Designing an antibody against KlcA

KlcA is an antirestriction protein from Escherichia coli. The site addressed here is a mostly helical surface that mixes hydrophobic and acidic residues and includes a short connecting loop.

Target sequence: MNTQDQPVTASLVAEAQRLDFLPTYFGPRLMMRGEALVYAWLRRLCERYNGAYWHYYTLSDGGFYLAPDLAERLEIEVDGNGFRGELSADAAGIVATLFALGQLAAEIAGTDAADALIDRYHFLRGFAAGHPEAAAIYRAID

Starting antibody Fv: VH: QVQLVQSGAEVKKPGASVKVSCKAFGYDFDRYVIHWVRQAPGQGLEWVGWIFPPLGLTNYAQKFQGRVTMTRDTSISTAYMELSRLRSDDTAVYYCARDGSRRDPFAIWGQGTMVTVSS VL: DIQMTQSPSSVSASVGDRVTIACRASESVENLLNWYQQRPGKAPQLLIYAASKLQSGVPSRFSGSGSGTDFTLTINSLQPEDFATYYCQQYYSGPWTFGGGTKLEIK

A model of the two together, with the target as the first chain:
Amino acid sequence: MNTQDQPVTASLVAEAQRLDFLPTYFGPRLMMRGEALVYAWLRRLCERYNGAYWHYYTLSDGGFYLAPDLAERLEIEVDGNGFRGELSADAAGIVATLFALGQLAAEIAGTDAADALIDRYHFLRGFAAGHPEAAAIYRAID
Amino acid sequence: QVQLVQSGAEVKKPGASVKVSCKAFGYDFDRYVIHWVRQAPGQGLEWVGWIFPPLGLTNYAQKFQGRVTMTRDTSISTAYMELSRLRSDDTAVYYCARDGSRRDPFAIWGQGTMVTVSS
Amino acid sequence: DIQMTQSPSSVSASVGDRVTIACRASESVENLLNWYQQRPGKAPQLLIYAASKLQSGVPSRFSGSGSGTDFTLTINSLQPEDFATYYCQQYYSGPWTFGGGTKLEIK
């Protein structure tokens, strides 16, 4: 049987479409704050992180994430739940994006924009279930 | 029917800790922020902080930093607020409230938990 | 932090009167302002959201107006059940802040 009828897929945003990504997913009023939170979360989670170029990914269900363009695995430490482990840059980006979405949505609770961010959060969380590093991602965000 | 049900009243001595629970019914606990708000006798409402249940992510008002801890257990749809090193001016009713979705911010409140701190 | 100032702090009125309560924000909160009613021993109940929108089940004698920094709750033709304390609250930005309250008393 073909199993392709279930998976949410990620697509790398091409250079020509990057300018539209953040306004589309965070909205024009929140995009600077949203982007800043993603970067701040990775810095909090990974002591050795010192900046990078970031890739943007859209998900086929309407979710999204950002991930740093780094080849090395990143040592991730989450204070709140005691997770310590290594993640690929792609998985670390998913974790940082999930934390940023949750924080931003809570900061603007009670608005239509918050409802949209909560939807994006749950789309990305659902996507993570099919990721090769799903177990580590879910422990990091538990 | 959507509701928040809180634990019962507590009497504590100064220096102790108290942990108040807030159990959610009738909605998806993982889609809404839970806020904690307190009210001293005869006084107004004071925001304590919030928790985002899926991540356990919290934010506290500055005056409570270092003394308050908010947690949750998503398997039983319950949020908790613990306040430590209690003093007499922590005597208040503590409410949990769900932030709104679909344009009813702070529309759902728990019944409140009276915490009395007396020497 | 955005400070919310309510006035008056208390008002005495009779059944049938019209009462106006003011709320002022220290900086613009656009229309992201709630009004609550609180009866003794009860949790606050949302009356008005988004400055002027009536919450489901709230009588039409309640109305809200204003935007930016200046807001008003009006109660037309007071009923016995309206004697309570009223709070405004902004939800424009954290930390969420409440007005000091207005106690509406009989006489």
């Amino acid at each position: 049987m073909n199993t392709q009828d279930q998976p949410v897929t990620a697509s790398l945003v091409a250079e020509a479409q990057r300018l539209d990504f953040l306004p589309t997913y965070f909205g024009p009023r929140l995009m600077m704050r949203g982007e800043a939170l993603v970067y701040a979360w990775l810095r909090r989670l990974c002591e050795r992180y010192n900046g990078a170029y970031w890739h943007y990914y859209t998900l086929s269900d309407g979710g999204f994430y950002l991930a740093p363009d780094l080849a090395e695995r990143l040592e991730i430490e989450v204070d709140g739940n005691g997770f310590r482990g290594e993640l690929s840059a792609d998985a670390a980006g998913i974790v940082a994006t999930l934390f940023a979405l949750g924080q931003l949505a809570a900061e603007i609770a009670g608005t239509d924009a918050a409802d949209a961010l909560i939807d994006r959060y749950h789309f990305l969380r659902g996507f993570a279930a099919g990721h090769p590093e799903a177990a580590a991602i879910y422990r990091a965000i538990d | 029917q959507v509701q928040l049900v809180q634990s019962g009243a507590e009497v504590k001595k100064p220096g102790a800790s108290v942990k108040v629970s807030c159990k959610a019914f009738g909605y998806d606990f993982d889609r809404y922020v839970i806020h904690w708000v307190r009210q001293a006798p005869g006084q107004g409402l004071e925001w304590v902080g919030w928790i985002f249940p899926p991540l356990g992510l919290t934010n506290y008002a500055q005056k409570f930093q270092g003394r308050v801890t908010m947690t949750r257990d998503t398997s039983i749809s319950t949020a908790y607020m613990e306040l430590s090193r209690l003093r007499s001016d922590d005597t208040a009713v503590y409410y949990c409230a769900r932030d709104g979705s679909r344009r009813d911010p702070f529309a759902i409140w728990g019944q409140g938990t009276m915490v009395t701190v007396s020497s | 932090d955005i400070q919310m100032t309510q006035s008056p702090s208390s008002v005495s009125a009779s059944v049938g009167d019209r009462v106006t309560i003011a709320c002022r924000a220290s900086e613009s909160v656009e229309n992201l302002l709630n009004w609550y009613q609180q009866r003794p021993g009860k949790a606050p109940q949302l009356l008005i959201y988004a400055a002027s929108k009536l919450q489901s089940g709230v009588p039409s004698r309640f109305s809200g107006s204003g935007s930016g920094t200046d807001f008003t709750l009006t109660i037309n033709s007071l009923q016995p059940e309206d004697f309570a304390t009223y709070y405004c609250q902004q939800y424009y930005s954290g930390p969420w802040t409440f007005g000091g309250g207005t106690k509406l008393e009989i006489k």

All the structures and outcomes here are model predictions, and none comes from an experiment. Numbering runs sequentially along each chain rather than following an antibody scheme. Binder residues are marked VH or VL, and all others belong to KlcA. Each step mutates the baseline, the best design so far, and is compared with it.

1. Will KlcA be bound less tightly after R to Y at VH position 31 and L to Y at VL position 32? Prediction: no, more tightly. VH Y31 gives up the arginine's salt bridge to D119, keeps I118 and adds H122, a plausible partner for an aromatic ring. VL Y32 rests on T111, as the leucine did. Elsewhere, VL G94 gains a backbone hydrogen bond with E107, which VL W96 stops touching. Either mutation could be responsible, and both enter the baseline.

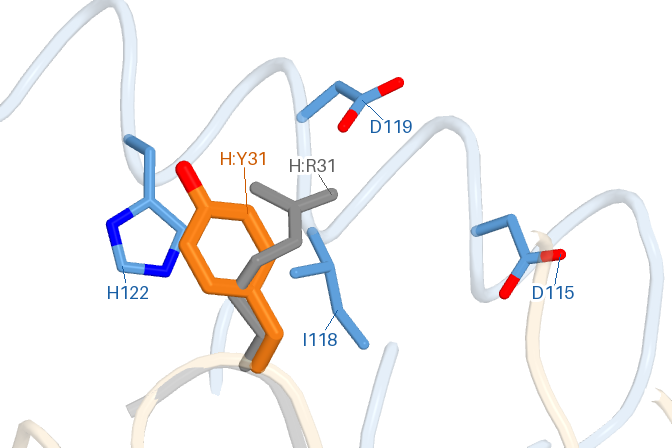
R to Y at VH position 31, with the old side chain gray, the new one orange, and KlcA's D115, I118, D119 and H122 blue. These views use one predicted model apiece and draw its polar contacts as dashes; the text goes by what most predictions agree on, which may be fewer bonds.

2. Does the binder lose or gain affinity with Y to M at VH position 31 and Y to D at VL position 32? Prediction: it loses affinity. VH M31 still reaches I118 and H122, but VL D32 only grazes R29 and T111. Poorer packing or a new negative charge near an acidic surface may be the cost.

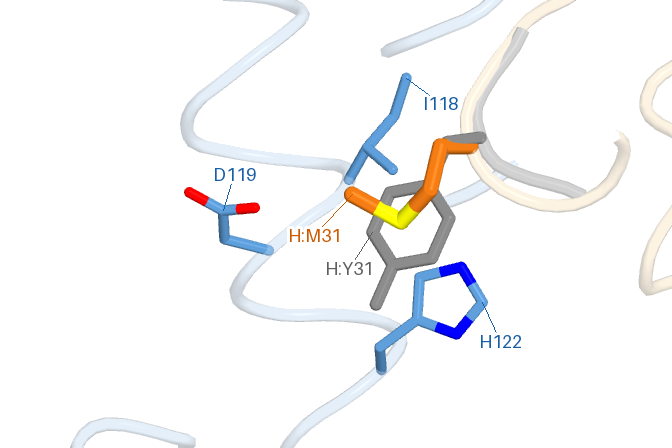
Y to M at VH position 31, beside KlcA's I118, D119 and H122.

3. Were the binder to carry Y to H at VH position 31 and Y to Q at VL position 91, how would it fare? Prediction: likely worse than the baseline. VH H31 retains I118 and H122. VL Q91 replaces the tyrosine's packing against G110 with hydrogen bonds to the backbone of A109 and G110. Polar groups must shed water to form such bonds, so these may not repay the loss of the ring.

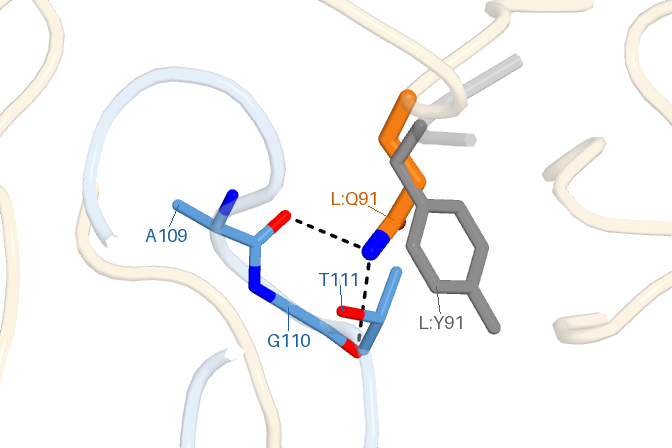
Y to Q at VL position 91, with KlcA's A109, G110 and T111.

4. Will binding weaken after R to S at VH position 102 and Y to S at VL position 32? Prediction: yes, it weakens. VH S102 keeps a backbone hydrogen bond to D115, lies against T111 and D112, and adds hydrogen bonds to D112 and D115. However, the arginine's salt bridge to D119 disappears, and VL S32 hardly reaches T111. These losses seem to outweigh the new bonds.

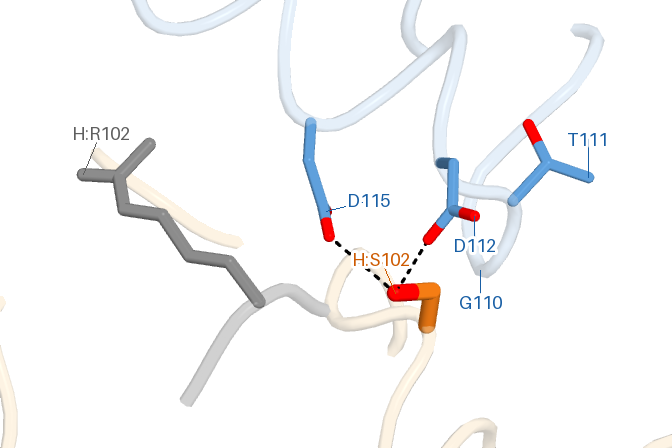
R to S at VH position 102 near KlcA's T111, D112 and D115, with the old binder laid onto the new pose.

5. Is affinity lost or gained with G to S at VH position 100 and G to Y at VL position 94? Prediction: it is lost. VH S100, like the glycine, only brushes G110. VL Y94 leans on E107 and hydrogen-bonds to the backbone of A106, but lacks the glycine's backbone bond with E107. VH V33 and VH D99 also lose A109, suggesting that the added bulk unsettles the fit around the target's loop.

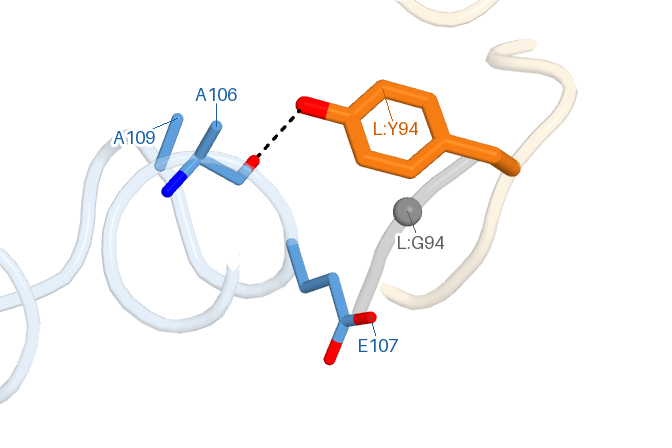
G to Y at VL position 94, alongside KlcA's A106, E107 and A109.

6. How would the binder fare with Y to N at VH position 31 and V to W at VH position 33? Prediction: likely far worse than the baseline. The complex cannot be modelled reliably, so there are no new contacts to interpret. In the baseline, VH Y31 covers I118 and H122, while VH V33 fits against A106 and A109. Tryptophan may be too large for that second spot.

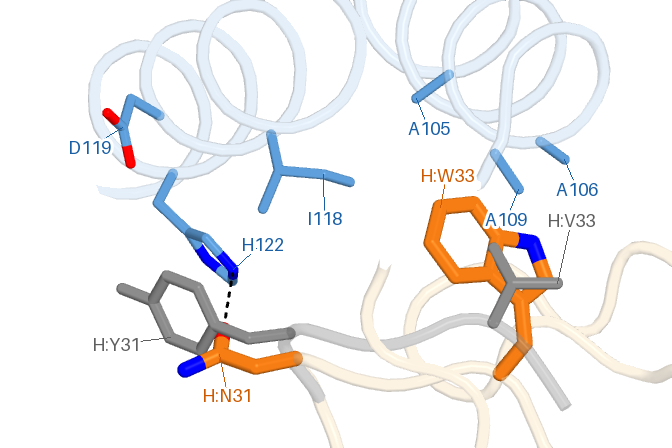
Y to N at VH position 31 and V to W at VH position 33, with KlcA's A106, A109, I118 and H122.

7. Will KlcA be held less tightly after Y to K at VH position 31 and R to S at VH position 102? Prediction: yes, less tightly. VH K31 keeps H122 but loses I118. VH S102 again trades the D119 salt bridge for hydrogen bonds, and VL G94 loses its bond with E107. Two setbacks with this serine point toward arginine here, though neither isolates it.

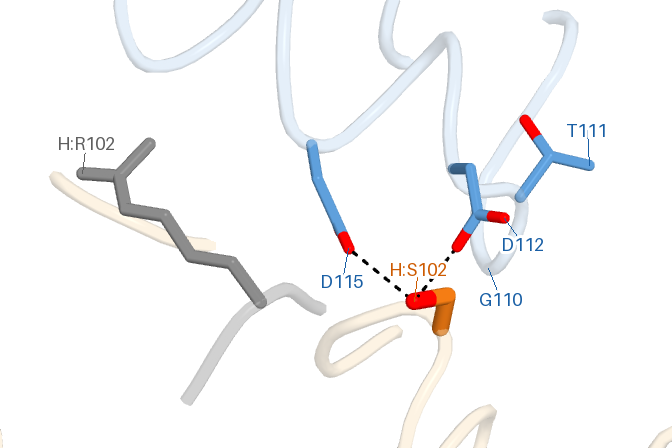
R to S at VH position 102 beside KlcA's G110, T111, D112 and D115, with the old binder superimposed on the new pose.

8. Does affinity fall or rise with S to N at VH position 101 and Y to T at VL position 32? Prediction: neither, so the baseline stays. VH N101 packs against D115, which the serine only skimmed, while VL T32 gives up most of the contact with T111. VH D99 gains a hydrogen bond to the backbone of G110. These changes may cancel, or each may matter little.

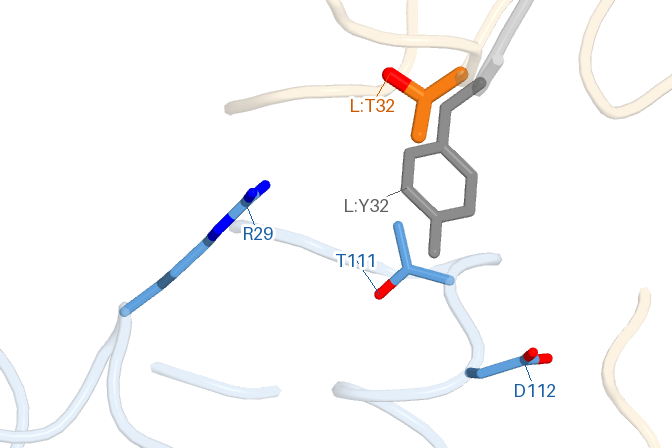
Y to T at VL position 32, near KlcA's R29, T111 and D112.

9. Were the binder to carry L to F at VH position 55 and Y to I at VL position 91, how would it compare? Prediction: likely far worse than the baseline. No dependable binding pose emerges, leaving only the old contacts as clues. VH L55 nestles among F99, Y121 and I141, where phenylalanine might crowd. VL Y91 lies against G110, which a branched isoleucine might cover poorly.

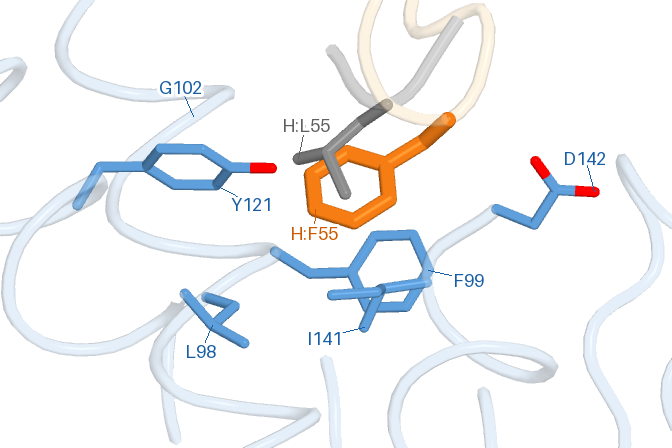
L to F at VH position 55, among KlcA's F99, Y121 and I141.

10. Will the target be bound less tightly after G to L at VH position 100 and Y to Q at VL position 92? Prediction: no, about equally tightly. VH L100 makes fuller contact with G110. VL Q92 surrenders the tyrosine's packing and hydrogen bonds with R29 and merely brushes E107, I108 and T111. One change may offset the other, and neither is kept.

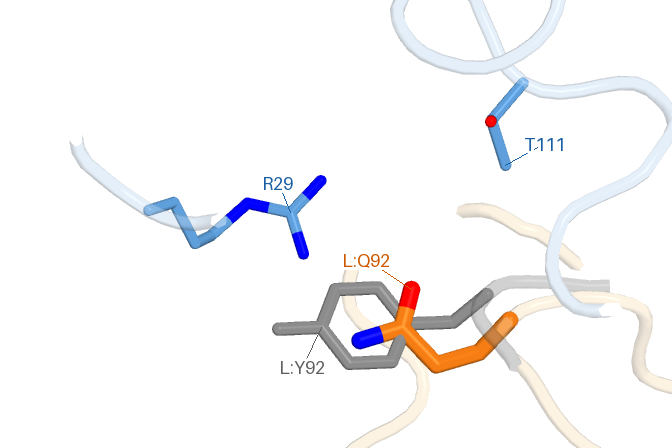
Y to Q at VL position 92, with KlcA's R29 and T111.

11. Does the binder lose or gain affinity with W to S at VH position 50 and Y to T at VL position 32? Prediction: neither gain nor loss. VH S50 loses Q103 and nearly loses A106, while VL T32 scarcely meets T111. New contacts may compensate: VH F52 reaches I118, VH L57 reaches G102, and VH D99 hydrogen-bonds to G110. Both rings appear dispensable in this setting, but the baseline is unchanged.

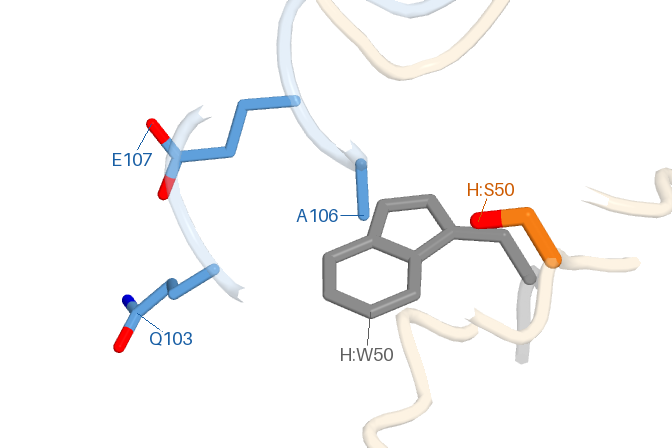
W to S at VH position 50, beside KlcA's Q103, A106 and E107.

12. How would the design fare with F to W at VH position 52 and L to V at VH position 55? Prediction: likely far worse than the baseline. VH W52 keeps G102 and Y121 and adds I118, while VH V55 retains the leucine's partners F99, Y121 and I141. The contacts do not explain the drop, although this hydrophobic patch may be sensitive to exact shape.

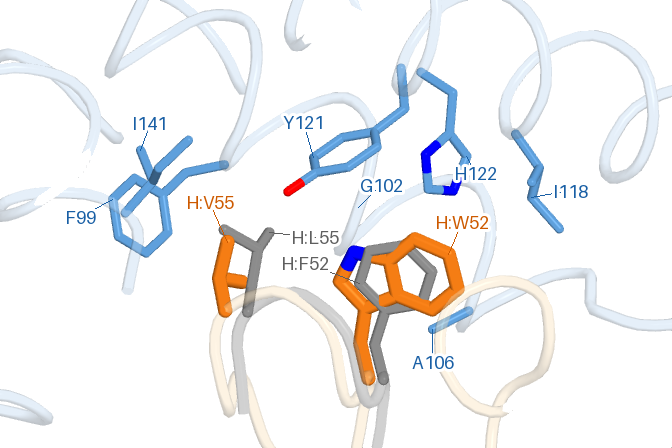
F to W at VH position 52 and L to V at VH position 55, with KlcA's F99, G102, I118, Y121 and I141.

13. Will binding loosen after D to P at VH position 99 and Y to L at VL position 92? Prediction: no, it tightens slightly. VH P99 sits against A109, as the aspartate did, and VH W50 gains E107. VL L92 lets go of R29 almost entirely. The contacts offer no clear cause, though proline might helpfully stiffen the binder's loop. Both mutations join the baseline.

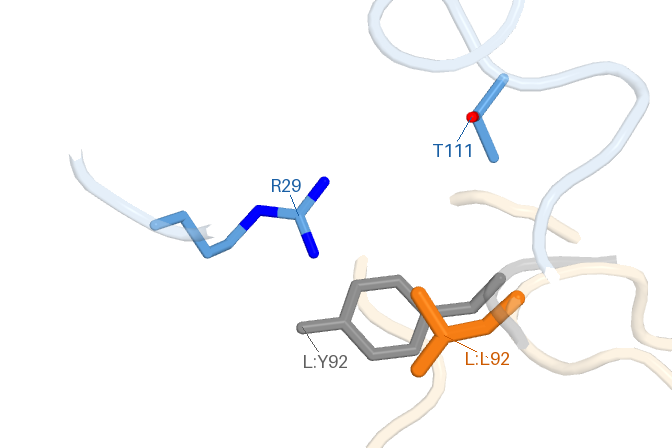
Y to L at VL position 92, near KlcA's R29 and T111.

14. Is affinity lost or gained with W to L at VH position 50 and S to K at VH position 101? Prediction: a great deal is lost. VH L50 keeps A106 but loses E107, while VH K101 makes fuller contact with D115. These modest shifts hardly account for the result. Both positions tolerated other mutations on the earlier baseline, so the particular side chains or the changed background may matter.

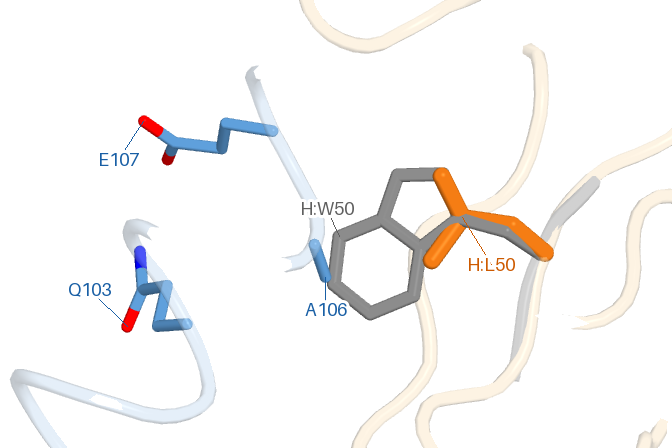
W to L at VH position 50, alongside KlcA's Q103, A106 and E107.

15. Were the binder to carry Y to R at VH position 31 and Y to L at VL position 32, how would it fare? Prediction: likely far worse than the baseline. This reverses step 1. VH R31 regains the D119 salt bridge and loses H122, while VL L32 still meets T111. VH R103 adds a salt bridge to D112, but VH R102 loses its backbone bond to D115. Even against these new salt bridges, the tyrosine pair is again favored.

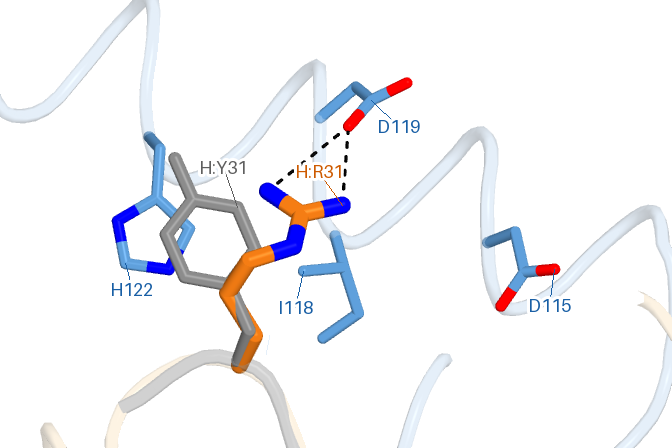
Y to R at VH position 31, with KlcA's D115, I118, D119 and H122.

16. Will KlcA be bound less tightly after P to E at VH position 99 and L to Y at VL position 92? Prediction: no, more tightly. VH E99 keeps A109 and adds G110, while VL Y92 recovers packing and a hydrogen bond with R29. This becomes the baseline. It differs from the step 1 design only by glutamate for aspartate at VH position 99, which suggests that the longer side chain helps.

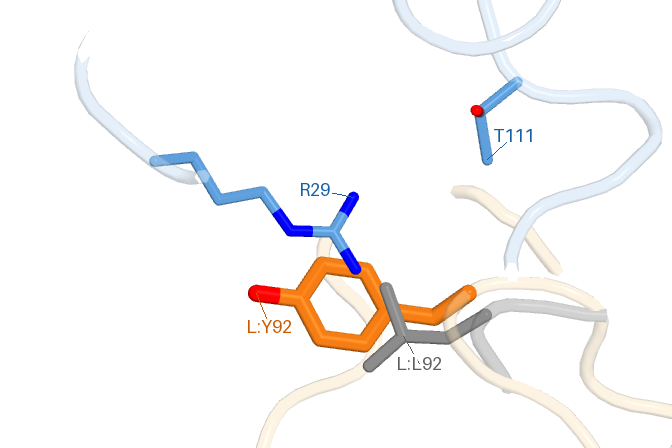
L to Y at VL position 92, beside KlcA's R29 and T111.

The step 16 design is the best overall, with a confidently modelled interface and far better predicted binding than the start. It carries R to Y at VH position 31, D to E at VH position 99 and L to Y at VL position 32.

Final sequences: VH: QVQLVQSGAEVKKPGASVKVSCKAFGYDFDYYVIHWVRQAPGQGLEWVGWIFPPLGLTNYAQKFQGRVTMTRDTSISTAYMELSRLRSDDTAVYYCAREGSRRDPFAIWGQGTMVTVSS VL: DIQMTQSPSSVSASVGDRVTIACRASESVENYLNWYQQRPGKAPQLLIYAASKLQSGVPSRFSGSGSGTDFTLTINSLQPEDFATYYCQQYYSGPWTFGGGTKLEIK

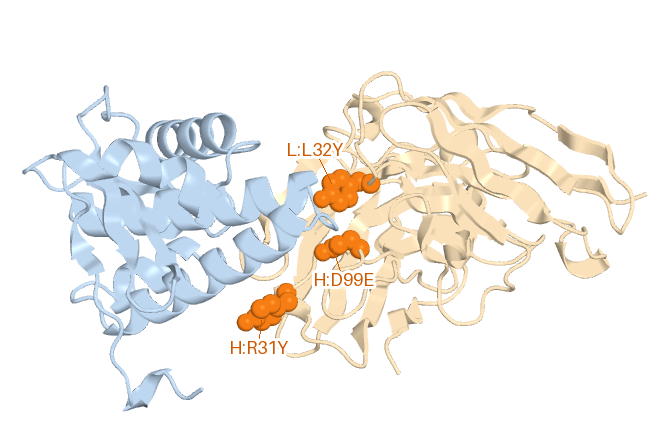
The whole final complex, with KlcA pale blue, the binder pale orange and the side chains that differ from the start as orange spheres.

What does KlcA want from a binder? On its helices, the predictions favor closely fitted hydrophobic side chains: VH F52 against G102, I118 and Y121, VH L55 among F99, Y121 and I141, and a compact VH V33 at A106. They also favor VH Y31 on I118 and H122, paired with VL Y32 on T111. Every variant that replaces VH Y31 fares worse, though always with a second mutation, whereas VL Y32 twice gives way to threonine without a net cost.

Around the target's loop, the predictions favor the reach of VH E99 to A109 and G110, the ring of VL Y91 on G110, the backbone bond of VL G94 with E107, and a positive VH R102 near the aspartates. VL Y92 engages R29 but appears more replaceable.

They argue against enlarging VH V33, reshaping VH F52 and VH L55, or combining VH L50 with VH K101, though each warning rests on paired mutations. They also discourage trading aromatic packing for hydrogen bonds or salt bridges on the assumption that extra polar contacts must help.